Side-chain edits in a minibinder against GlxC

The binder covers a stretch of Rhizobium meliloti GlxC made mostly of loops, where tyrosines, methionines and small nonpolar residues lie among charged ones, with two arginines on an adjoining helix. The binder has 72 residues and meets this surface mainly with its strands. All structures and binding effects here are computed, not measured, and may be mistaken.

Target sequence: MPVIDLATTPLREFNRSLHNIQQGSNDLSYEVANPRGSHAVAVGIDGPVVVDVNGSVGYYCAGMNDGGTVTVHGSAGPGVAENMMSGKVVIEGDASQYAGATGRGGLLVIKGNAASRCGISMKGIDIVVHGNIGHMSAFMGQSGHLVVLGDAGDALGDSLYEAKLFVRGTVKSLGADCIEKEMRPEHLQKLAELLEKADVKDVRPEEFKRYGSARKLYNFNIDNADAY

Starting binder: MREYTARAFVPDDDNESKNSVYTAHFDDGGQLTFMVNKKGDISEVHYHGYKELDPDEDFLKEVIDNSEVYYY

Folding the sequences together gives this model.
């Protein structure tokens, strides 16, 4: 596994190396030293690259991820995994605001806390937060799943569409058109799957409450409602 | 006009199918994203926020000019 030292290798050069791996390289795994809060670490991955970042990162780490696996052994600044299309991103520390914003797919795992606006405008990403989330999380969420093992702040799920929210802790307040909904077997099954993928142990899906749209702001087709 | 912080993620190769992605985060928590191809055409303009925004061409050009650039 090559070690890329961002103290001596320009970030631009490292990010470029994460693309077009079909050029005969057998190096699909990278270890990154000395990120030191650098912005845009591991942006634009478009293949099954594995990146281990040994330290904390700044803005937009692993943004636009499409198929990569990125693990940050530290905390992440705003917008981690924003615009993710597929793959997996794991933050071992805390994330800042906008974690997973506008994500279309893949899995974001935050083992610490996330801040405000976690998962805003999510449209297919799955996000699992082991700790707490801040205010306005899942704002305008169109689809996907947000799983929170801790507490949620104010205005959870404001203007929510088809995204499904699962919170084990307390919710300070619900946003407009967001209500607690029945936990059905398909929700329990999906939640169990996400907990396993996020390496969550000794937590039962039945410990969570589900939140979703009250169906007042949108013209839902109920037959198209789906537990994805 | 609301204060915002904008960033651009620009392809560092000659792949004509890759776009630059612009993201602007407003002080009130709103988010604007859009793409720019290598010819300069703007597409995929999306705004998510409480307050209304009319992201006309002049505003999008302002965002482009104010963006901190990162290459990928």
């Amino acid at each position: 596994m090559p070690v890329i030292d961002l103290a001596t290798t320009p970030l631009r050069e490292f990010n470029r190396s994460l693309h077009n791996i079909q050029q005969g390289s057998n190096d699909l795994s990278y270890e990154v030293a000395n990120p030191r809060g650098s912005h845009a670490v591991a942006v634009g991955i478009d293949g099954p690259v594995v990146v281990d970042v040994n330290g904390s990162v700044g803005y937009y780490c692993a943004g636009m991820n499409d198929g990569g696996t990125v693990t940050v052994h530290g905390s992440a600044g705003p917008g981690v995994a924003e615009n993710m299309m597929s793959g997996k991103v794991v933050i071992e520390g805390d994330a800042s605001q906008y974690a997973g914003a506008t994500g279309r797919g893949g899995l974001l795992v935050i083992k610490g806390n996330a801040a405000s606006r976690c998962g805003i405008s999510m449209k297919g990403i799955d996000i699992v937060v082991h700790g707490n989330i801040g205010h306005m999380s899942a704002f305008m969420g169109q689809s996907g799943h947000l799983v929170v093992l801790g507490d949620a702040g104010d205005a959870l799920g404001d203007s929510l569409y088809e995204a499904k929210l699962f919170v084990r802790g307390t919710v300070k307040s619900l946003g407009a058109d967001c209500i607690e909904k029945e936990m059905r077997p398909e929700h329990l099954q999906k939640l169990a799957e996400l907990l396993e993928k996020a390496d969550v142990k000794d937590v039962r899906p039945e410990e969570f409450k589900r939140y979703g749209s009250a169906r007042k702001l949108y013209n839902f087709n109920i037959d198209n409602a789906d537990a994805y | 006009m609301r204060e915002y912080t904008a960033r651009a993620f620009v392809p560092d190769d000659d792949n004509e199918s890759k776009n630059s992605v612009y993201t602007a985060h407003f002080d009130d928590g709103g988010q604007l994203t859009f793409m720019v191809n290598k010819k300069g055409d703007i597409s995929e303009v999306h705004y998510h926020g409480y307050k209304e925004l009319d992201p006309d061409e002049d505003f999008l050009k302002e965002v482009i000019d104010n963006s901190e650039v990162y290459y990928y």

Each mutant is made from, and compared with, the best design so far, called the reference. Initially that is the starting binder. Edits always refer to binder residues.

Mutant 1. Relative to the reference, the combination of F9L, D12I and Y71W is predicted to bind about the same. On strand 1, leucine keeps the phenylalanine's contact with target Y60 and trades target A40 for M64. Isoleucine in the loop cannot make the aspartate's salt bridges to target R12 and R16, and the tryptophan on strand 6 only grazes target A40, whereas tyrosine lay against R12. The binder shifts and its D13 pairs with target R16, which may offset the losses. The edits are not kept.

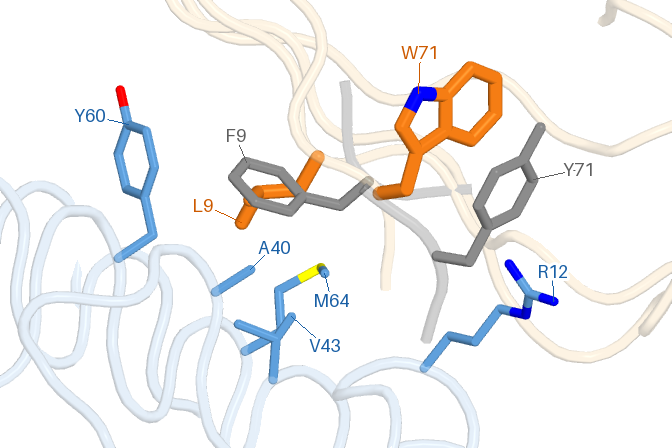
F9L and Y71W, with old side chains in gray, new ones in orange, and target R12, A40, V43, Y60 and M64 in blue. Throughout, dashed lines are the polar contacts of just the one model drawn; the text counts only contacts that most of the models share.

Mutant 2. With V21I, predicted binding weakens. The valine on strand 2 rests against target M64, while the mutant cannot be placed reliably on the target. Isoleucine is only one carbon larger, so a tight space is a reasonable guess, though there are no new contacts to confirm it. Valine stays.

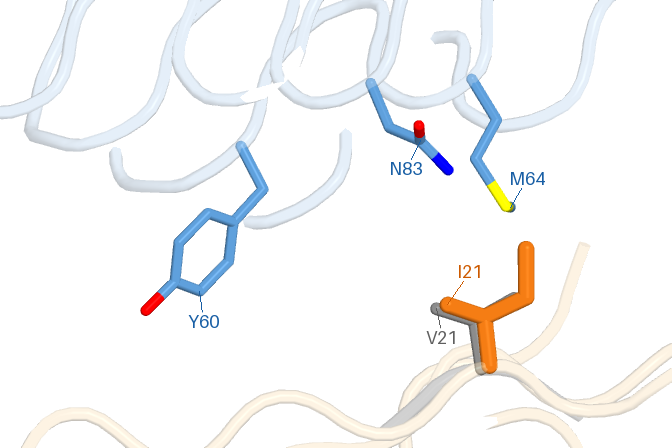
V21I beside target Y60, M64 and N83.

Mutant 3. Following F9D, D12W and H25V, the binder is expected to hold the target far less tightly. In the reference, F9 lies against target A40 and Y60, D12 pairs with the two target arginines, and H25 on strand 2 leans on target Y98. No dependable binding arrangement emerges for the mutant. Putting a charge on a nonpolar patch while removing salt bridges is plausibly costly, but the blame cannot be divided, and all three edits are dropped.

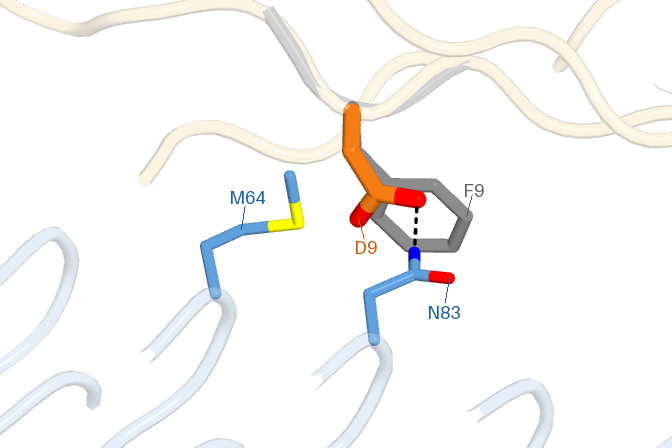
F9D near target M64 and N83, with the old binder laid onto the new pose.

Mutant 4. Relative to the reference, G29F is predicted to bind far worse. This glycine on strand 3 only brushes target Y98 and R117, and with phenylalanine the binder's placement becomes uncertain. The ring may have no room, or the backbone may need a shape that glycine adopts more easily. Light contact evidently does not guarantee that a position is free to change. Glycine stays.

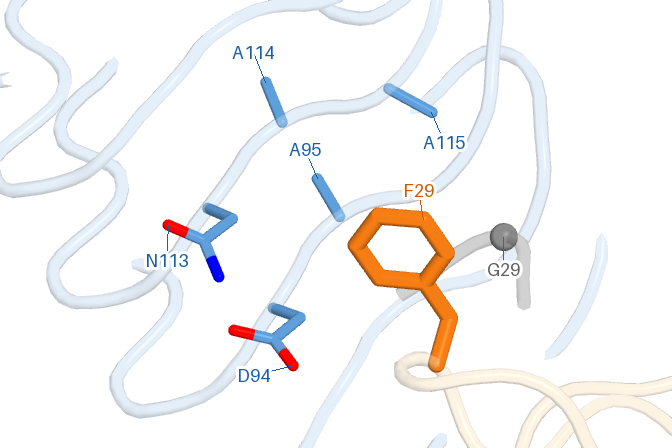
G29F near target D94, A95, N113, A114 and A115, with the old binder laid onto the new pose.

Mutant 5. With Y70N, modelled binding holds roughly steady. The tyrosine on strand 6 covers target H39 and A40, whereas asparagine finds no lasting partner. The binder shifts, losing some hydrogen bonds while its D13 and N15 form others to target H19 and N20. Either the ring contributes little or the rearrangement makes up for it. The reference is unchanged.

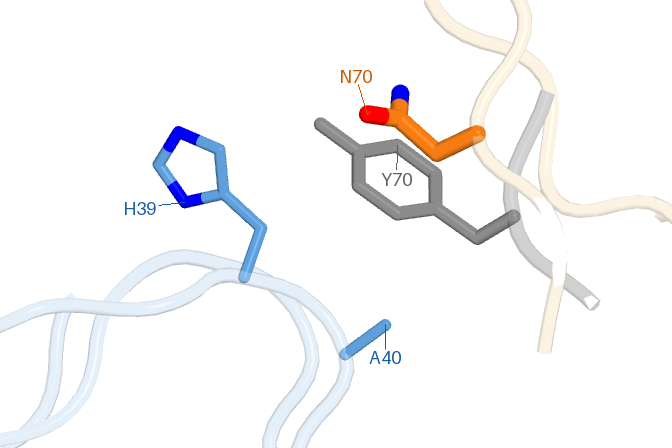
Y70N beside target H39 and A40.

Mutant 6. Following Q31M, the binder is predicted to grip the target more tightly. Glutamine on strand 3 hydrogen-bonds to target E82 and touches I120; methionine instead lies against target E82 and A101. A hydrogen bond has to repay the cost of stripping water from both partners, so a flexible nonpolar side chain may be the better bargain in this partly hydrophobic spot. This mutant becomes the reference.

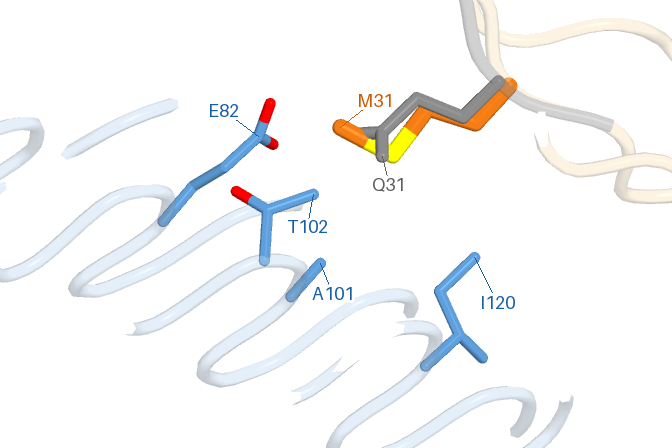
Q31M among target E82, A101, T102 and I120.

Mutant 7. Relative to the new reference, G49L is expected to bind about the same. Glycine and leucine alike only skim target F139 from this loop, so the added hydrophobic bulk apparently finds little to cover. Elsewhere, binder H25 gains contact with target Y59 while binder R7 loses its hydrogen bond to it. The edit is set aside.

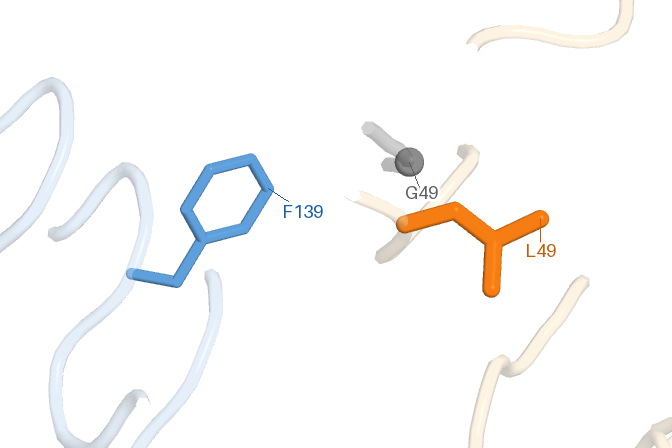
G49L beside target F139.

Mutant 8. With H25E, M31F and Y70F, predicted binding improves. Glutamate keeps the histidine's contact with target Y98 and adds a hydrogen bond, as suits a carboxylate next to a tyrosine. Binder F31 lies against target Y98 and I120, where methionine met E82 and A101. Binder F70 keeps target H39 and exchanges A40 for Y59. The whole binder also shifts, so this mutant alone cannot show which edit matters. All three go into the reference.

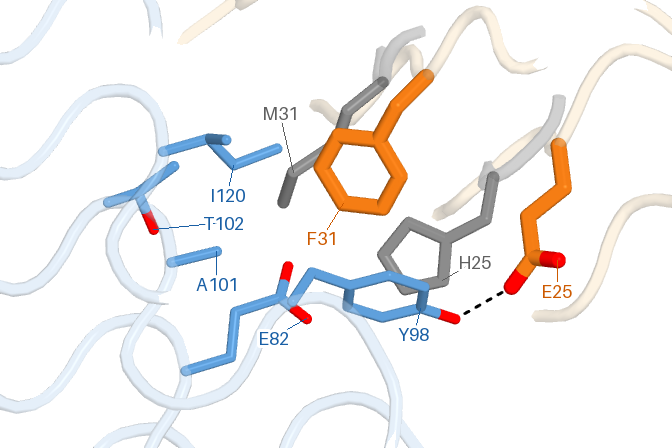
M31F and H25E among target E82, Y98, A101, T102 and I120.

Mutant 9. Following F31M, the binder is expected to bind about as tightly as the reference. Methionine still reaches target Y98 but lacks the ring's contact with I120. Because this undoes just one edit of mutant 8, it suggests that the earlier gain owes more to H25E, Y70F or both, and that either nonpolar side chain serves at position 31. Phenylalanine is retained.

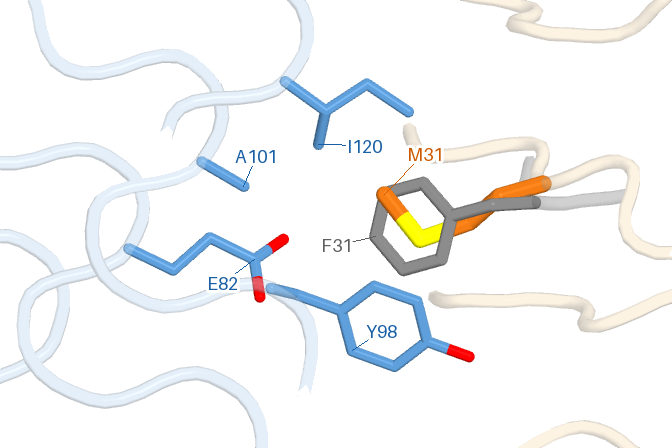
F31M among target E82, Y98, A101 and I120.

Mutant 10. Relative to the reference, T23H is predicted to bind much the same. The threonine on strand 2 scarcely reaches target E82 and Y98, while the longer histidine presses on target Y60 and E82 and hydrogen-bonds to the latter. However, binder E25 loses its hydrogen bond to target Y98, and binder F31 leaves target I120. Local gains and neighboring losses may cancel. Threonine stays.

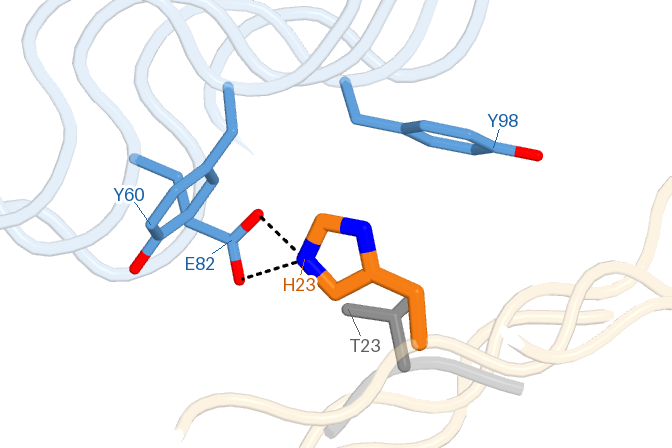
T23H beside target Y60, E82 and Y98.

Mutant 11. With Y47M, computed binding weakens. The tyrosine on strand 5 makes only glancing contact with target M140, and methionine does little more with F139 and M140, so direct contacts do not explain the result. Nearby, binder H48 loses target F139 and binder Y50 loses target M136, although binder K51 gains a salt bridge to target D158. The tyrosine may help position its neighbors, and it is kept.

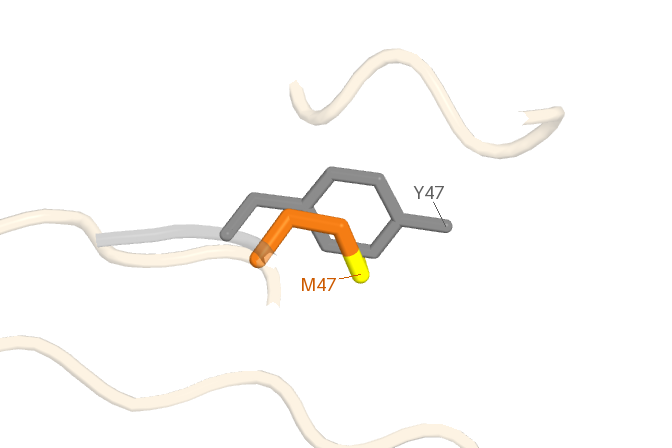
Y47M, with no target residue close enough to be drawn.

Mutant 12. Following F9S, K18N and F31R, the binder is predicted to hold the target far less tightly. The edits remove one ring from target A40, Y59 and Y60, another from target Y98 and I120, and a loop lysine that forms a salt bridge with target D46 and a hydrogen bond to the G44 backbone. The mutant has no trustworthy placement. Serine seems too small, asparagine lacks the charge, and arginine brings charge to a site that favors nonpolar residues, but these effects cannot be separated. None of the edits is kept.

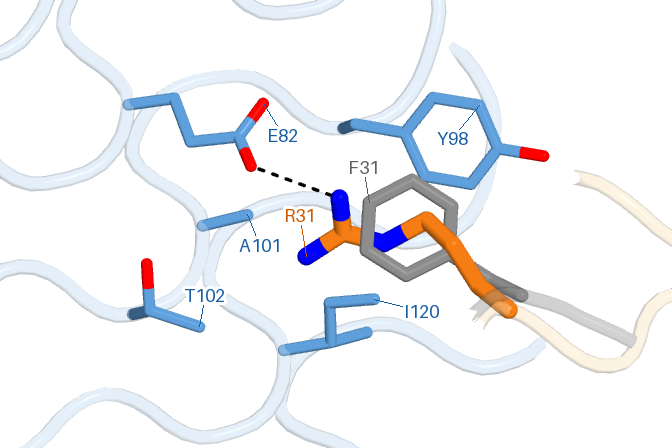
F31R among target E82, Y98, A101, T102 and I120.

Mutant 13. Relative to the reference, D12E is predicted to bind worse. Both acids form salt bridges with target R12 and R16, but only aspartate also nestles against R12. Farther off, binder E25 loses its hydrogen bond to target Y98 and binder Y50 leaves target M136, while some other contacts form. The extra carbon may nudge the binder into a poorer fit even though the charge is conserved. Aspartate stays.

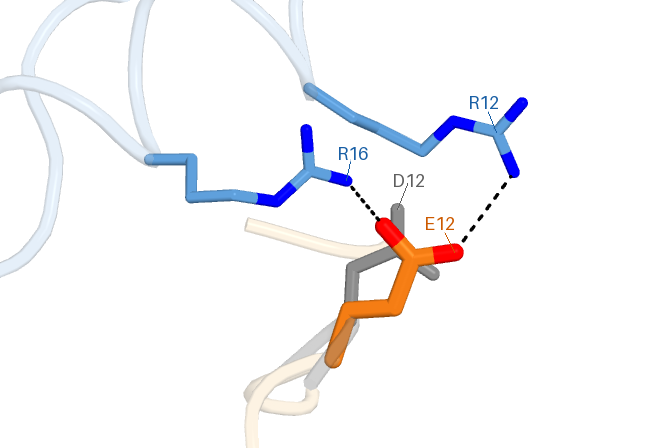
D12E beside target R12 and R16.

Mutant 14. With H48A, predicted binding improves. The histidine on strand 5 hydrogen-bonds to target S121 and touches I120 and F139. Alanine gives up S121 and sits against target I120, F139 and M140, all hydrophobic. Elsewhere, binder N15 and T23 gain hydrogen bonds to target H19 and E82, and binder F31 reaches target A101. A small methyl group may let the sheet settle more snugly. The edit is kept.

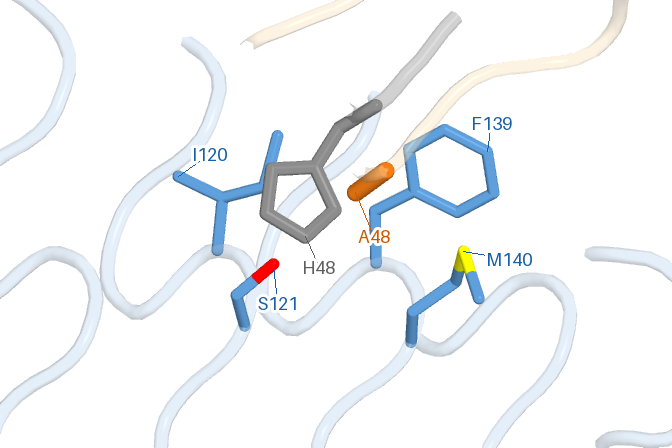
H48A among target I120, S121, F139 and M140.

Mutant 14 is the best design overall. It differs from the start by H25E, Q31F, H48A and Y70F, has a confidently modelled interface, and is predicted to bind far better than the starting binder.

Final binder: MREYTARAFVPDDDNESKNSVYTAEFDDGGFLTFMVNKKGDISEVHYAGYKELDPDEDFLKEVIDNSEVFYY

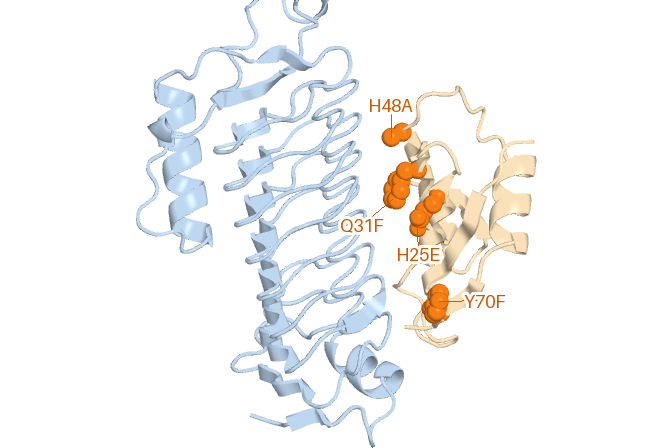
The final complex, with the target in pale blue, the binder in pale orange, and side chains that differ from the start as orange spheres.

The predictions favor a binder with nonpolar side chains sized to each site: phenylalanine at 9 over target Y59 and Y60, valine at 21 against target M64, phenylalanine or methionine at 31 by target Y98, and alanine at 48 against target I120, F139 and M140. Leucine at 9 is tolerated in one combination. Glutamate at 25 and phenylalanine at 70 are favored together, although their separate worth is unresolved.

Around these, the modelled interface pairs binder D12 with target R12 and R16, K18 with target D46, and E44 with target R104 and K123, though none of these pairs is shown to be essential. The predictions argue against bulk at binder G29, isoleucine at 21, glutamate at 12, methionine at 47, and combinations that put polar residues on the hydrophobic patches while removing salt bridges.